# Tuning a minibinder against the sulfur carrier protein ThiS

Target, ThiS from Chloroflexota: MSIIEIERCKQLILNVTINGELRQFSKEILLPELLKNLGVNERFIAIAYNGSVLRREEIGSVTLKDGDILELVRPVGGG

Starting 82-residue minibinder: QQKKKKKKSSGYIRFRIKVEFKGKEYEFEMSVLRKDKGSREYRVALFLQFIENYLENNKEFSDEEDKEEFSALAKEALRAQQ

Predicted complex (target, then binder):
């Protein structure tokens, strides 16, 4: 194992907490992309990004970074 | 048993908010970090932003007086759990 192998293991890992559950991503991800992966309808949610409540039009401009915290409110049973 | 993940952030509080309105039951879920005294007003603000979005995009709610009543009921339901 050489120094070059270290570079291969150092993929960017982003740790994002969503409603208290940790999720890991291999690269920066846009918030709308994350919501799509979660199956969330952004018409029927509210999001706080690191303690700041986002308006609907602000969702598309957020890129998630390591250590980011999302808190979501949604209807029960939403997929 | 289905333990989701064992790596949960300490201090998170889960709320299930139920509102009965005109013979229907609505249920919402919110999980937020419990930190200090300001956390209650933060949770109310976040939940009310959700209720505003929900009512604006839900065709069942076209009457402004109904929206106001529903919002008041939802706010009280959240406060009763805090």
């Amino acid at each position: 194992m050489s120094i070059i192998e270290i570079e291969r293991c150092k993929q960017l890992i982003l740790n994002v907490t969503i409603n208290g559950e940790l999720r890991q991503f291999s690269k920066e991800i846009l918030l709308p992309e994350l919501l799509k992966n979660l199956g969330v309808n952004e018409r029927f949610i509210a999001i706080a990004y690191n303690g700041s409540v986002l308006r609907r039009e602000e969702i598309g401009s957020v890129t998630l970074k390591d250590g980011d915290i999302l808190e979501l409110v949604r209807p029960v049973g939403g997929g | 048993q289905q333990k989701k993940k064992k790596k949960k952030s300490s201090g998170y509080i889960r709320f299930r908010i139920k509102v009965e309105f005109k013979g229907k039951e609505y249920e919402f879920e919110m999980s937020v970090l419990r930190k200090d005294k300001g956390s209650r007003e933060y949770r109310v603000a976040l939940f009310l932003q959700f209720i505003e979005n929900y009512l604006e995009n839900n065709k069942e709610f076209s009457d402004e007086e109904d929206k106001e009543e529903f919002s008041a009921l939802a706010k009280e339901a959240l406060r009763a759990q805090q």

The site centres on two target stretches, Arg43 to Ala48 and Glu71 to Val76. The binder's second strand pairs with the latter through backbone hydrogen bonds, while its first helix lies across both.

Every structure and binding outcome here is a computational prediction, not a measurement. Each variant is made from the running best, initially the starting design, and its replacements carry forward only if predicted affinity rises.

## Y54R

Problem: What happens when arginine replaces the binder's helical Tyr54?

Solution: Predicted affinity falls sharply, and no reliable pose emerges. Tyrosine rests against target Phe44 and Pro75, a nonpolar patch that probably suits a ring better than a charge.

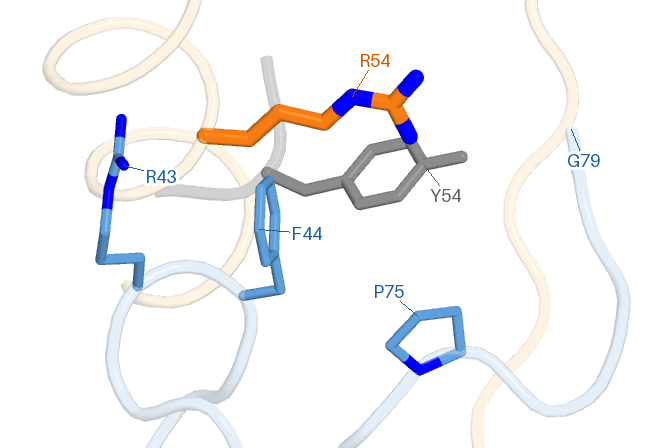
Y54R, old side chain gray and new orange, with target Arg43, Phe44 and Pro75 in blue. Each close-up shows one of several predicted models, with close polar atoms joined by dashes; the discussion ignores those that don't recur across predictions.

## E27L+E29Y+Y42N+Y54Q

Problem: What if two strand glutamates lose their charge and two helical tyrosines become amides?

Solution: Predicted affinity falls steeply, leaving the pose uncertain. Losing the rings against target Ala48, Glu71, Phe44 and Pro75 may contribute, but no replacement is isolated.

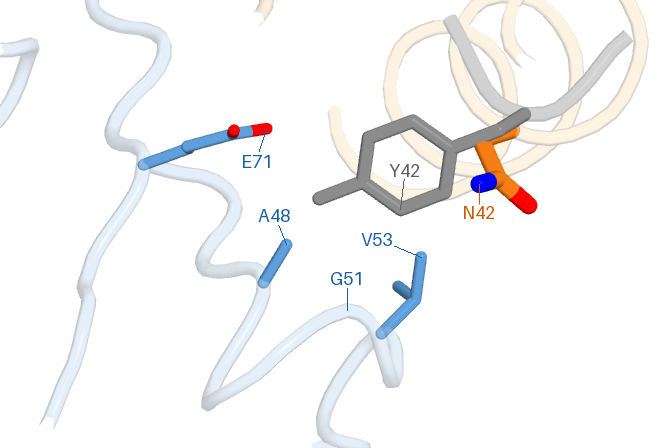
Y42N beside target Ala48, Gly51 and Glu71.

## K5S+V32Y+L46V+F50R

Problem: How do a loop serine, a strand tyrosine, and helical valine and arginine fare?

Solution: There is a large fall in predicted affinity, with no dependable pose. Binder Leu46 and Phe50 normally cover target Ala46 and Val73; shrinking one and charging the other plausibly spoils this hydrophobic centre.

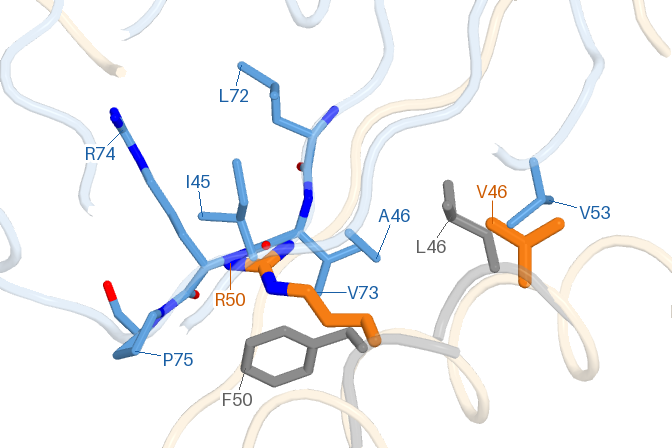
L46V+F50R overlaid on the earlier pose, with target Ala46, Val53 and Val73.

## K5V+S31W+Y54Q+N58S

Problem: What comes of two loop replacements, a strand tryptophan and a helical glutamine?

Solution: Predicted affinity falls a long way. Binder Val5 gains backbone pairing with target Leu22, and Trp31 still meets target Asn19. Binder Gln54 hydrogen-bonds to the target's Phe44 backbone but gives up Pro75, a loss that may outweigh the gains.

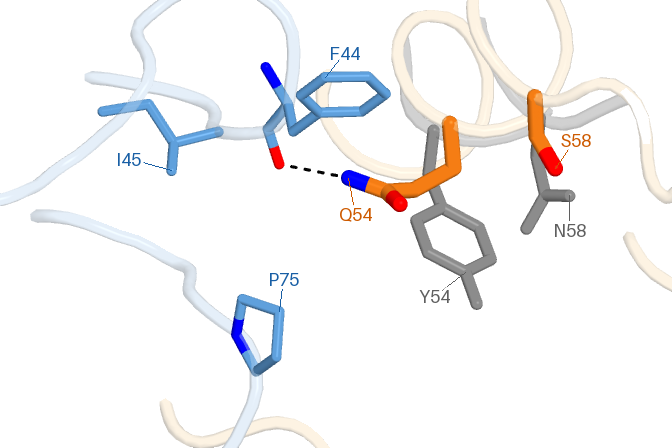
Y54Q+N58S near target Phe44, Ile45 and Pro75.

## E29L+L33F

Problem: How does the pairing strand respond to leucine and phenylalanine?

Solution: Predicted affinity falls heavily, and the binder cannot be placed confidently. The original residues bond to target Arg74 and Glu71 through their backbones, so those contacts do not readily explain the result.

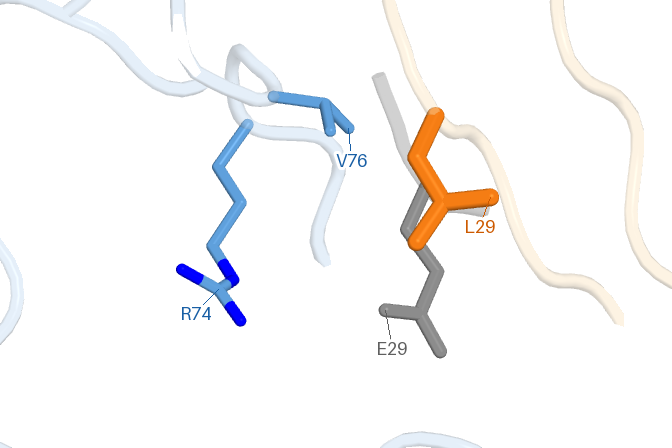
E29L beside target Arg74 and Val76.

## Y54I

Problem: What does a branched hydrophobic side chain do at helix position 54?

Solution: Predicted affinity falls sharply. Isoleucine keeps target Phe44 but misses Pro75, and binder Val32 loses target Glu71. Hydrophobicity alone seems insufficient without tyrosine's reach.

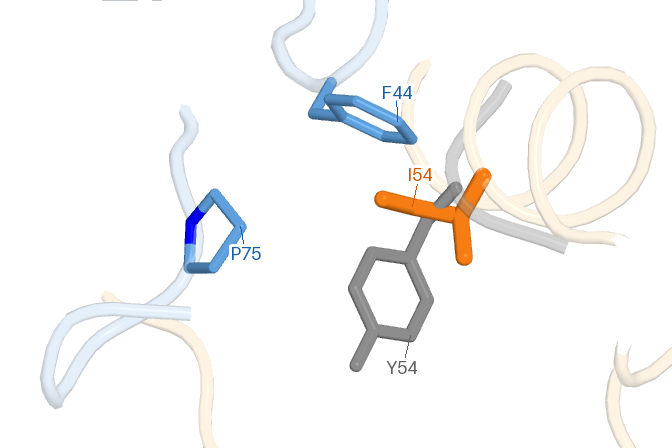
Y54I with target Phe44 and Pro75.

## K8L+S31I

Problem: What if a loop lysine and a strand serine turn hydrophobic?

Solution: Predicted affinity rises, making this the running best. Binder Ile31 lies against target Asn19, as serine did, and the new leucine grazes the same residue. The pair may bury more surface, though their contributions cannot be separated.

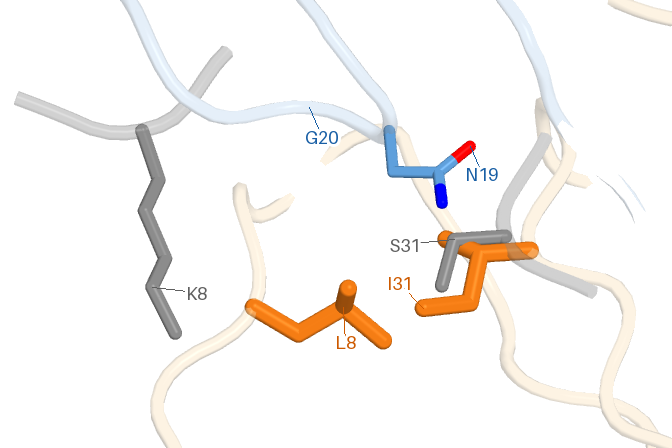
K8L+S31I near target Asn19 and Gly20.

## M30R+V32R+F50W+N57Q

Problem: How do two strand arginines combine with two larger helical residues?

Solution: Predicted affinity falls steeply, without a trustworthy pose. Binder Met30 and Phe50 both touch target Val73 in the running best, where added charge or bulk may fit poorly.

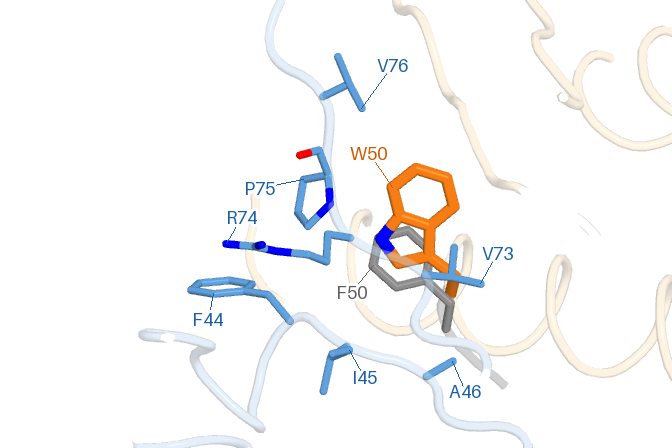
F50W among target Phe44, Val73 and Pro75.

## E29S+F47M+F50K+N53A

Problem: What follows from a strand serine plus helical methionine, lysine and alanine?

Solution: A large fall in predicted affinity follows, and the pose is unresolved. Likely costs include binder Phe50's aromatic packing and Asn53's hydrogen bond to the target's Ile45 backbone.

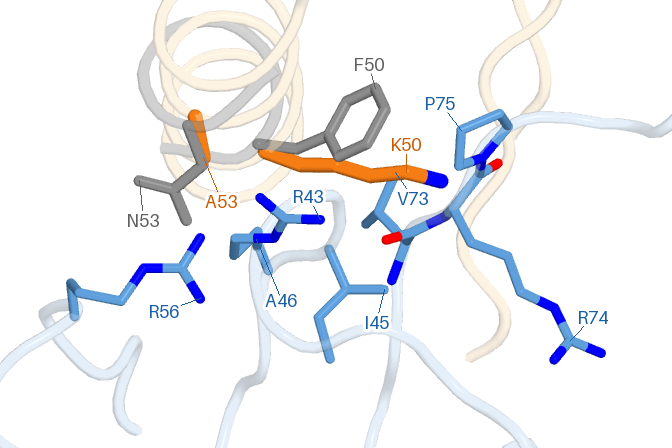
F50K+N53A overlaid on the earlier pose, with target Ile45, Arg56 and Val73.

## Y12F+L33Q+Y42W+A45E

Problem: What if two tyrosines become other aromatics while two nonpolar residues turn polar?

Solution: Predicted affinity falls greatly. On the first strand, binder Phe12 loses target Asn19 and Glu71, meeting Thr17 and Ile69 instead. The binder's helical Trp42 hydrogen-bonds to the target's Gly51 backbone in place of Glu71. These shifts may cost more than binder Gln33 gains through its new bond to that glutamate.

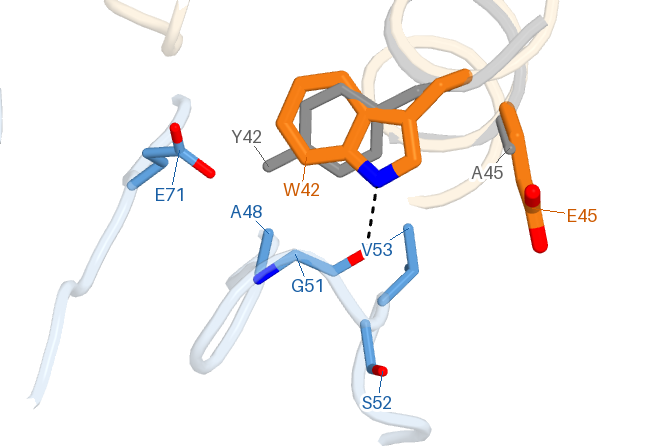
Y42W+A45E with target Gly51, Val53 and Glu71.

## N57S

Problem: What does a shorter polar residue do at the helix's end?

Solution: Predicted affinity rises, and the running best takes on Ser57. Like asparagine, it touches target Arg43 and Phe44 and bonds to the Arg43 backbone, but it adds a hydrogen bond to target Arg56. Binder Asn53 also gains a bond to that arginine, and binder Ser9 to target Gly20. The smaller side chain probably lets this polar network form.

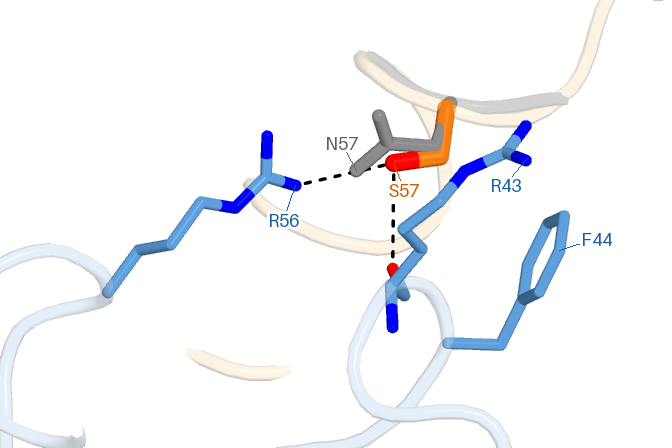
N57S beside target Arg43, Phe44 and Arg56.

## N53D+S57Q

Problem: How do aspartate and glutamine fare on that same helix?

Solution: Predicted affinity falls. Both positions lose their hydrogen bonds, and binder Glu56 loses its salt bridge to target Arg56. Aspartate's side chain cannot donate to the target's Ile45 backbone, and glutamine may be too long.

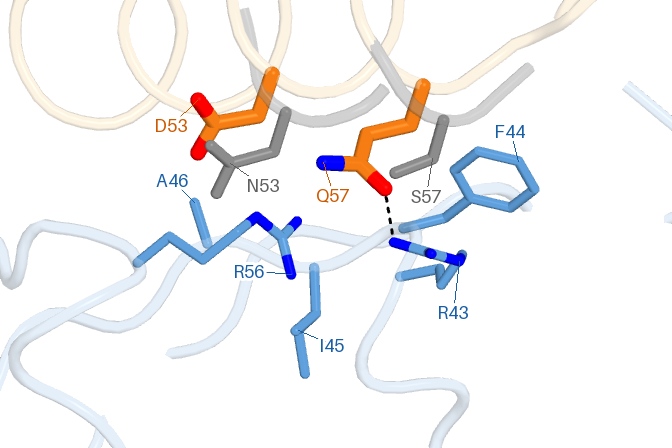
N53D+S57Q near target Arg43, Ile45 and Arg56.

## R16Q+F28V+L46E+F50L

Problem: What if two phenylalanines shrink, an arginine turns neutral and a leucine turns acidic?

Solution: Predicted affinity falls drastically, and no convincing pose remains. Binder Glu46 would put charge against target Ala46, Val53 and Val73, while both lost rings previously covered target Pro75. Either could be costly.

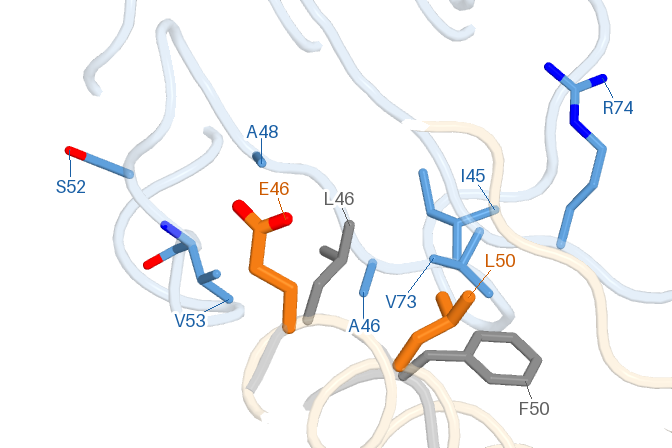
L46E+F50L overlaid on the earlier pose, with target Ala46, Val53 and Val73.

## R16L+L33K+Y42H+Q49E

Problem: How do strand leucine and lysine combine with helical histidine and glutamate?

Solution: Predicted affinity rises, so all four join the running best. Binder His42 keeps the hydrogen bond to target Glu71 while releasing target Ala48 and Val53. Binder Lys33 and Glu49 preserve their predecessors' contacts, Leu16 has no lasting partner, and Glu29 now touches target Val76. These contacts offer no clear cause.

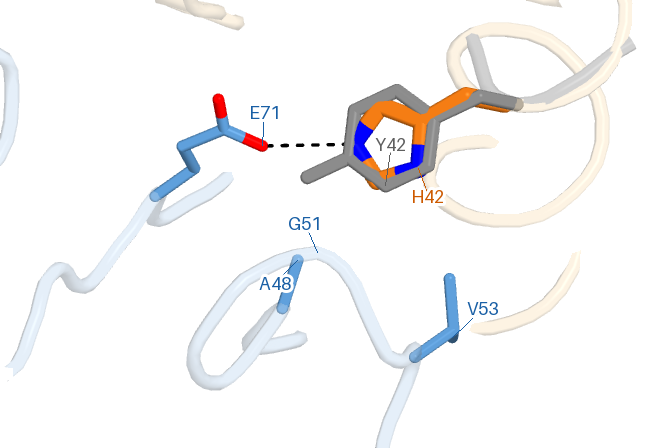
Y42H with target Ala48, Gly51 and Glu71.

## E27Q+K35T

Problem: What happens when a strand charge and a loop charge are removed?

Solution: Predicted affinity holds about level, and the running best stays. Binder Gln27 retains backbone pairing with target Val76, while Thr35 gives up only a glancing contact with target Gly51.

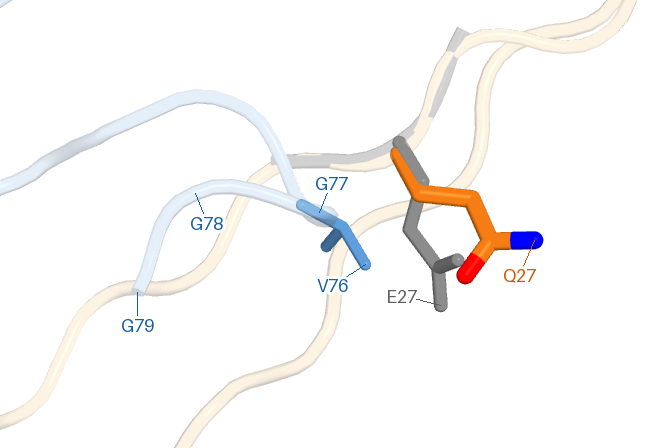
E27Q beside target Val76 and Gly77.

## E29D+V32I+F50M+E56R

Problem: How do two conservative strand replacements fare with a helical methionine and a charge reversal?

Solution: Predicted affinity falls sharply. Binder Asp29 loses the salt bridge to target Arg74, and binder Arg56 puts a like charge beside target Arg56. Binder Met50 reaches target Ala46 and Val73 but leaves Phe44, Ile45, Arg74 and Pro75. Each may contribute.

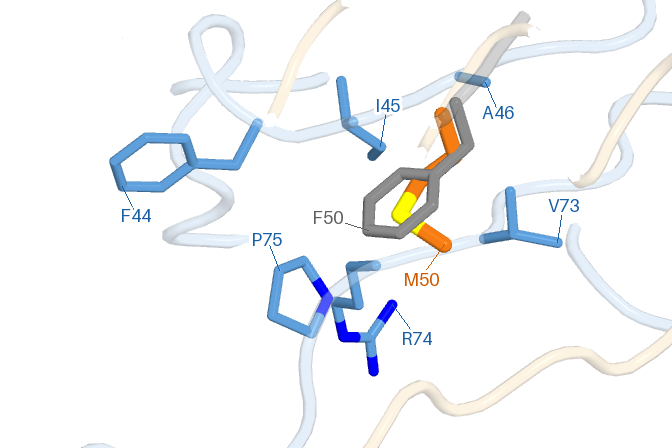
F50M among target Phe44, Ala46 and Val73.

## E52K

Problem: What does reversing the charge at helix position 52 do?

Solution: Predicted affinity barely moves, and lysine is not kept. Neither side chain steadily contacts the target, which probably explains the indifference.

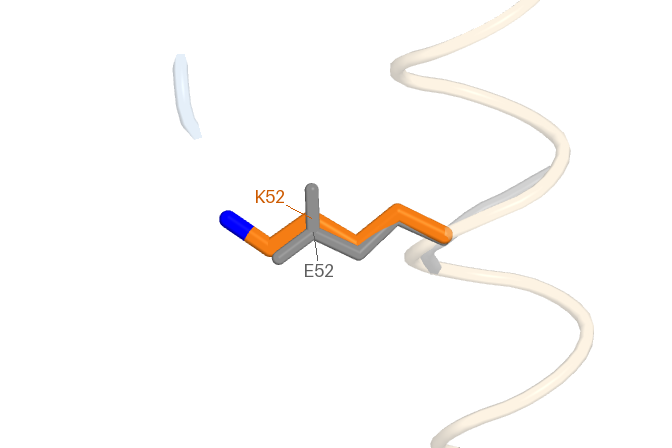
E52K, with no target residue close enough to draw.

## E27L+I31N+K35Q+H42Y

Problem: What if tyrosine returns to the helix alongside a leucine and two amides?

Solution: Predicted affinity falls. Binder Tyr42 regains target Ala48 and Val53, while binder Leu27 and Asn31 keep the contacts with target Val76 and Asn19. The contacts leave the fall unexplained.

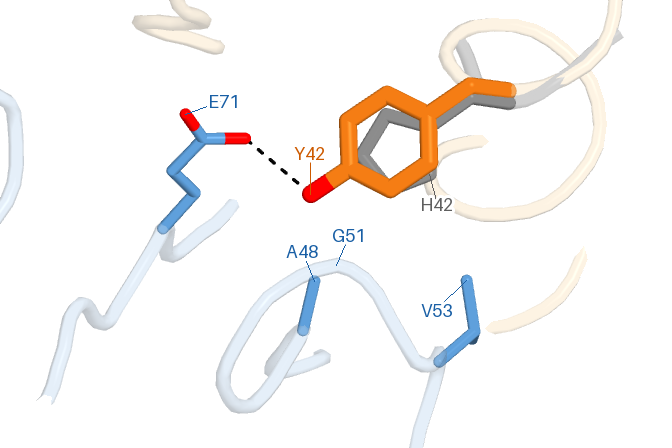
H42Y with target Ala48, Val53 and Glu71.

## E27V+A77I

Problem: How do branched residues fare on the pairing strand and second helix?

Solution: Predicted affinity is essentially unchanged, so neither is kept. Binder Val27 still pairs with target Val76 through its backbone, and position 77 remains without a steady target partner.

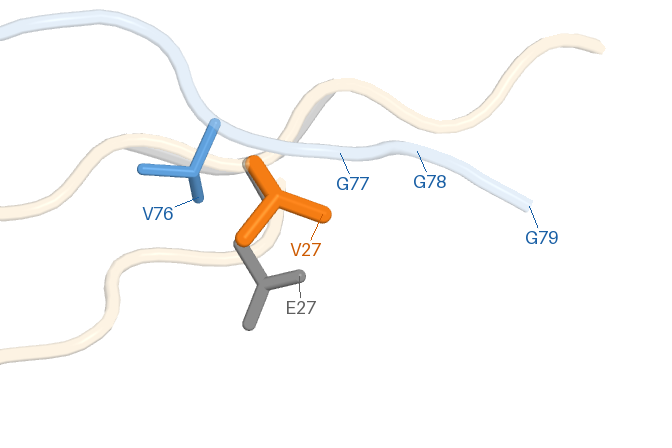
E27V beside target Val76 and Gly77.

## K8L+R16L+S31I+L33K+Y42H+Q49E+N57S

The overall best carries these replacements, with a confidently modelled interface and predicted affinity far above that of the start.

Final sequence: QQKKKKKLSSGYIRFLIKVEFKGKEYEFEMIVKRKDKGSREHRVALFLEFIENYLESNKEFSDEEDKEEFSALAKEALRAQQ

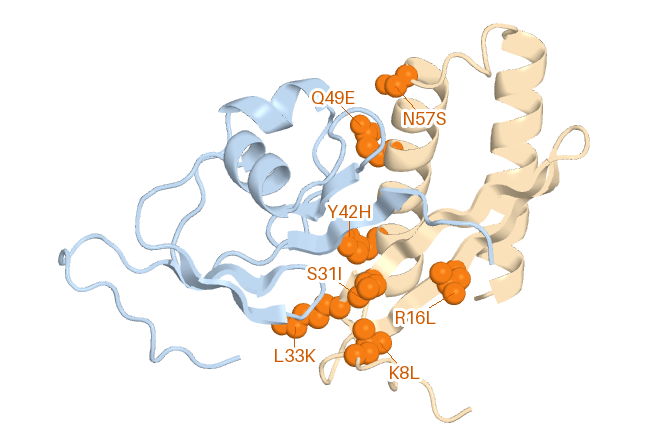
The final complex, target pale blue and binder pale orange, with replaced side chains as orange spheres.

## What ThiS wants from a binder

The predictions favor a hydrophobic helix face: binder Leu46 and Phe50 over target Val73 and its neighbours, and binder Tyr54 spanning target Phe44 and Pro75. Only Tyr54 is tested alone; evidence for the other two comes from combined replacements.

Around that centre, they favor polar partners: binder His42 for target Glu71, binder Asn53 and a small Ser57 for the target's backbone, and binder Glu29 and Glu56 for target Arg74 and Arg56. The second strand supplies backbone pairing, with position 27 tolerating glutamine or valine. Hydrophobic binder residues at 8 and 31 are favored as a pair.

The models argue against charging or shrinking the hydrophobic centre, removing hydrogen-bond donors at its rim, and placing positive charge beside the target's arginines.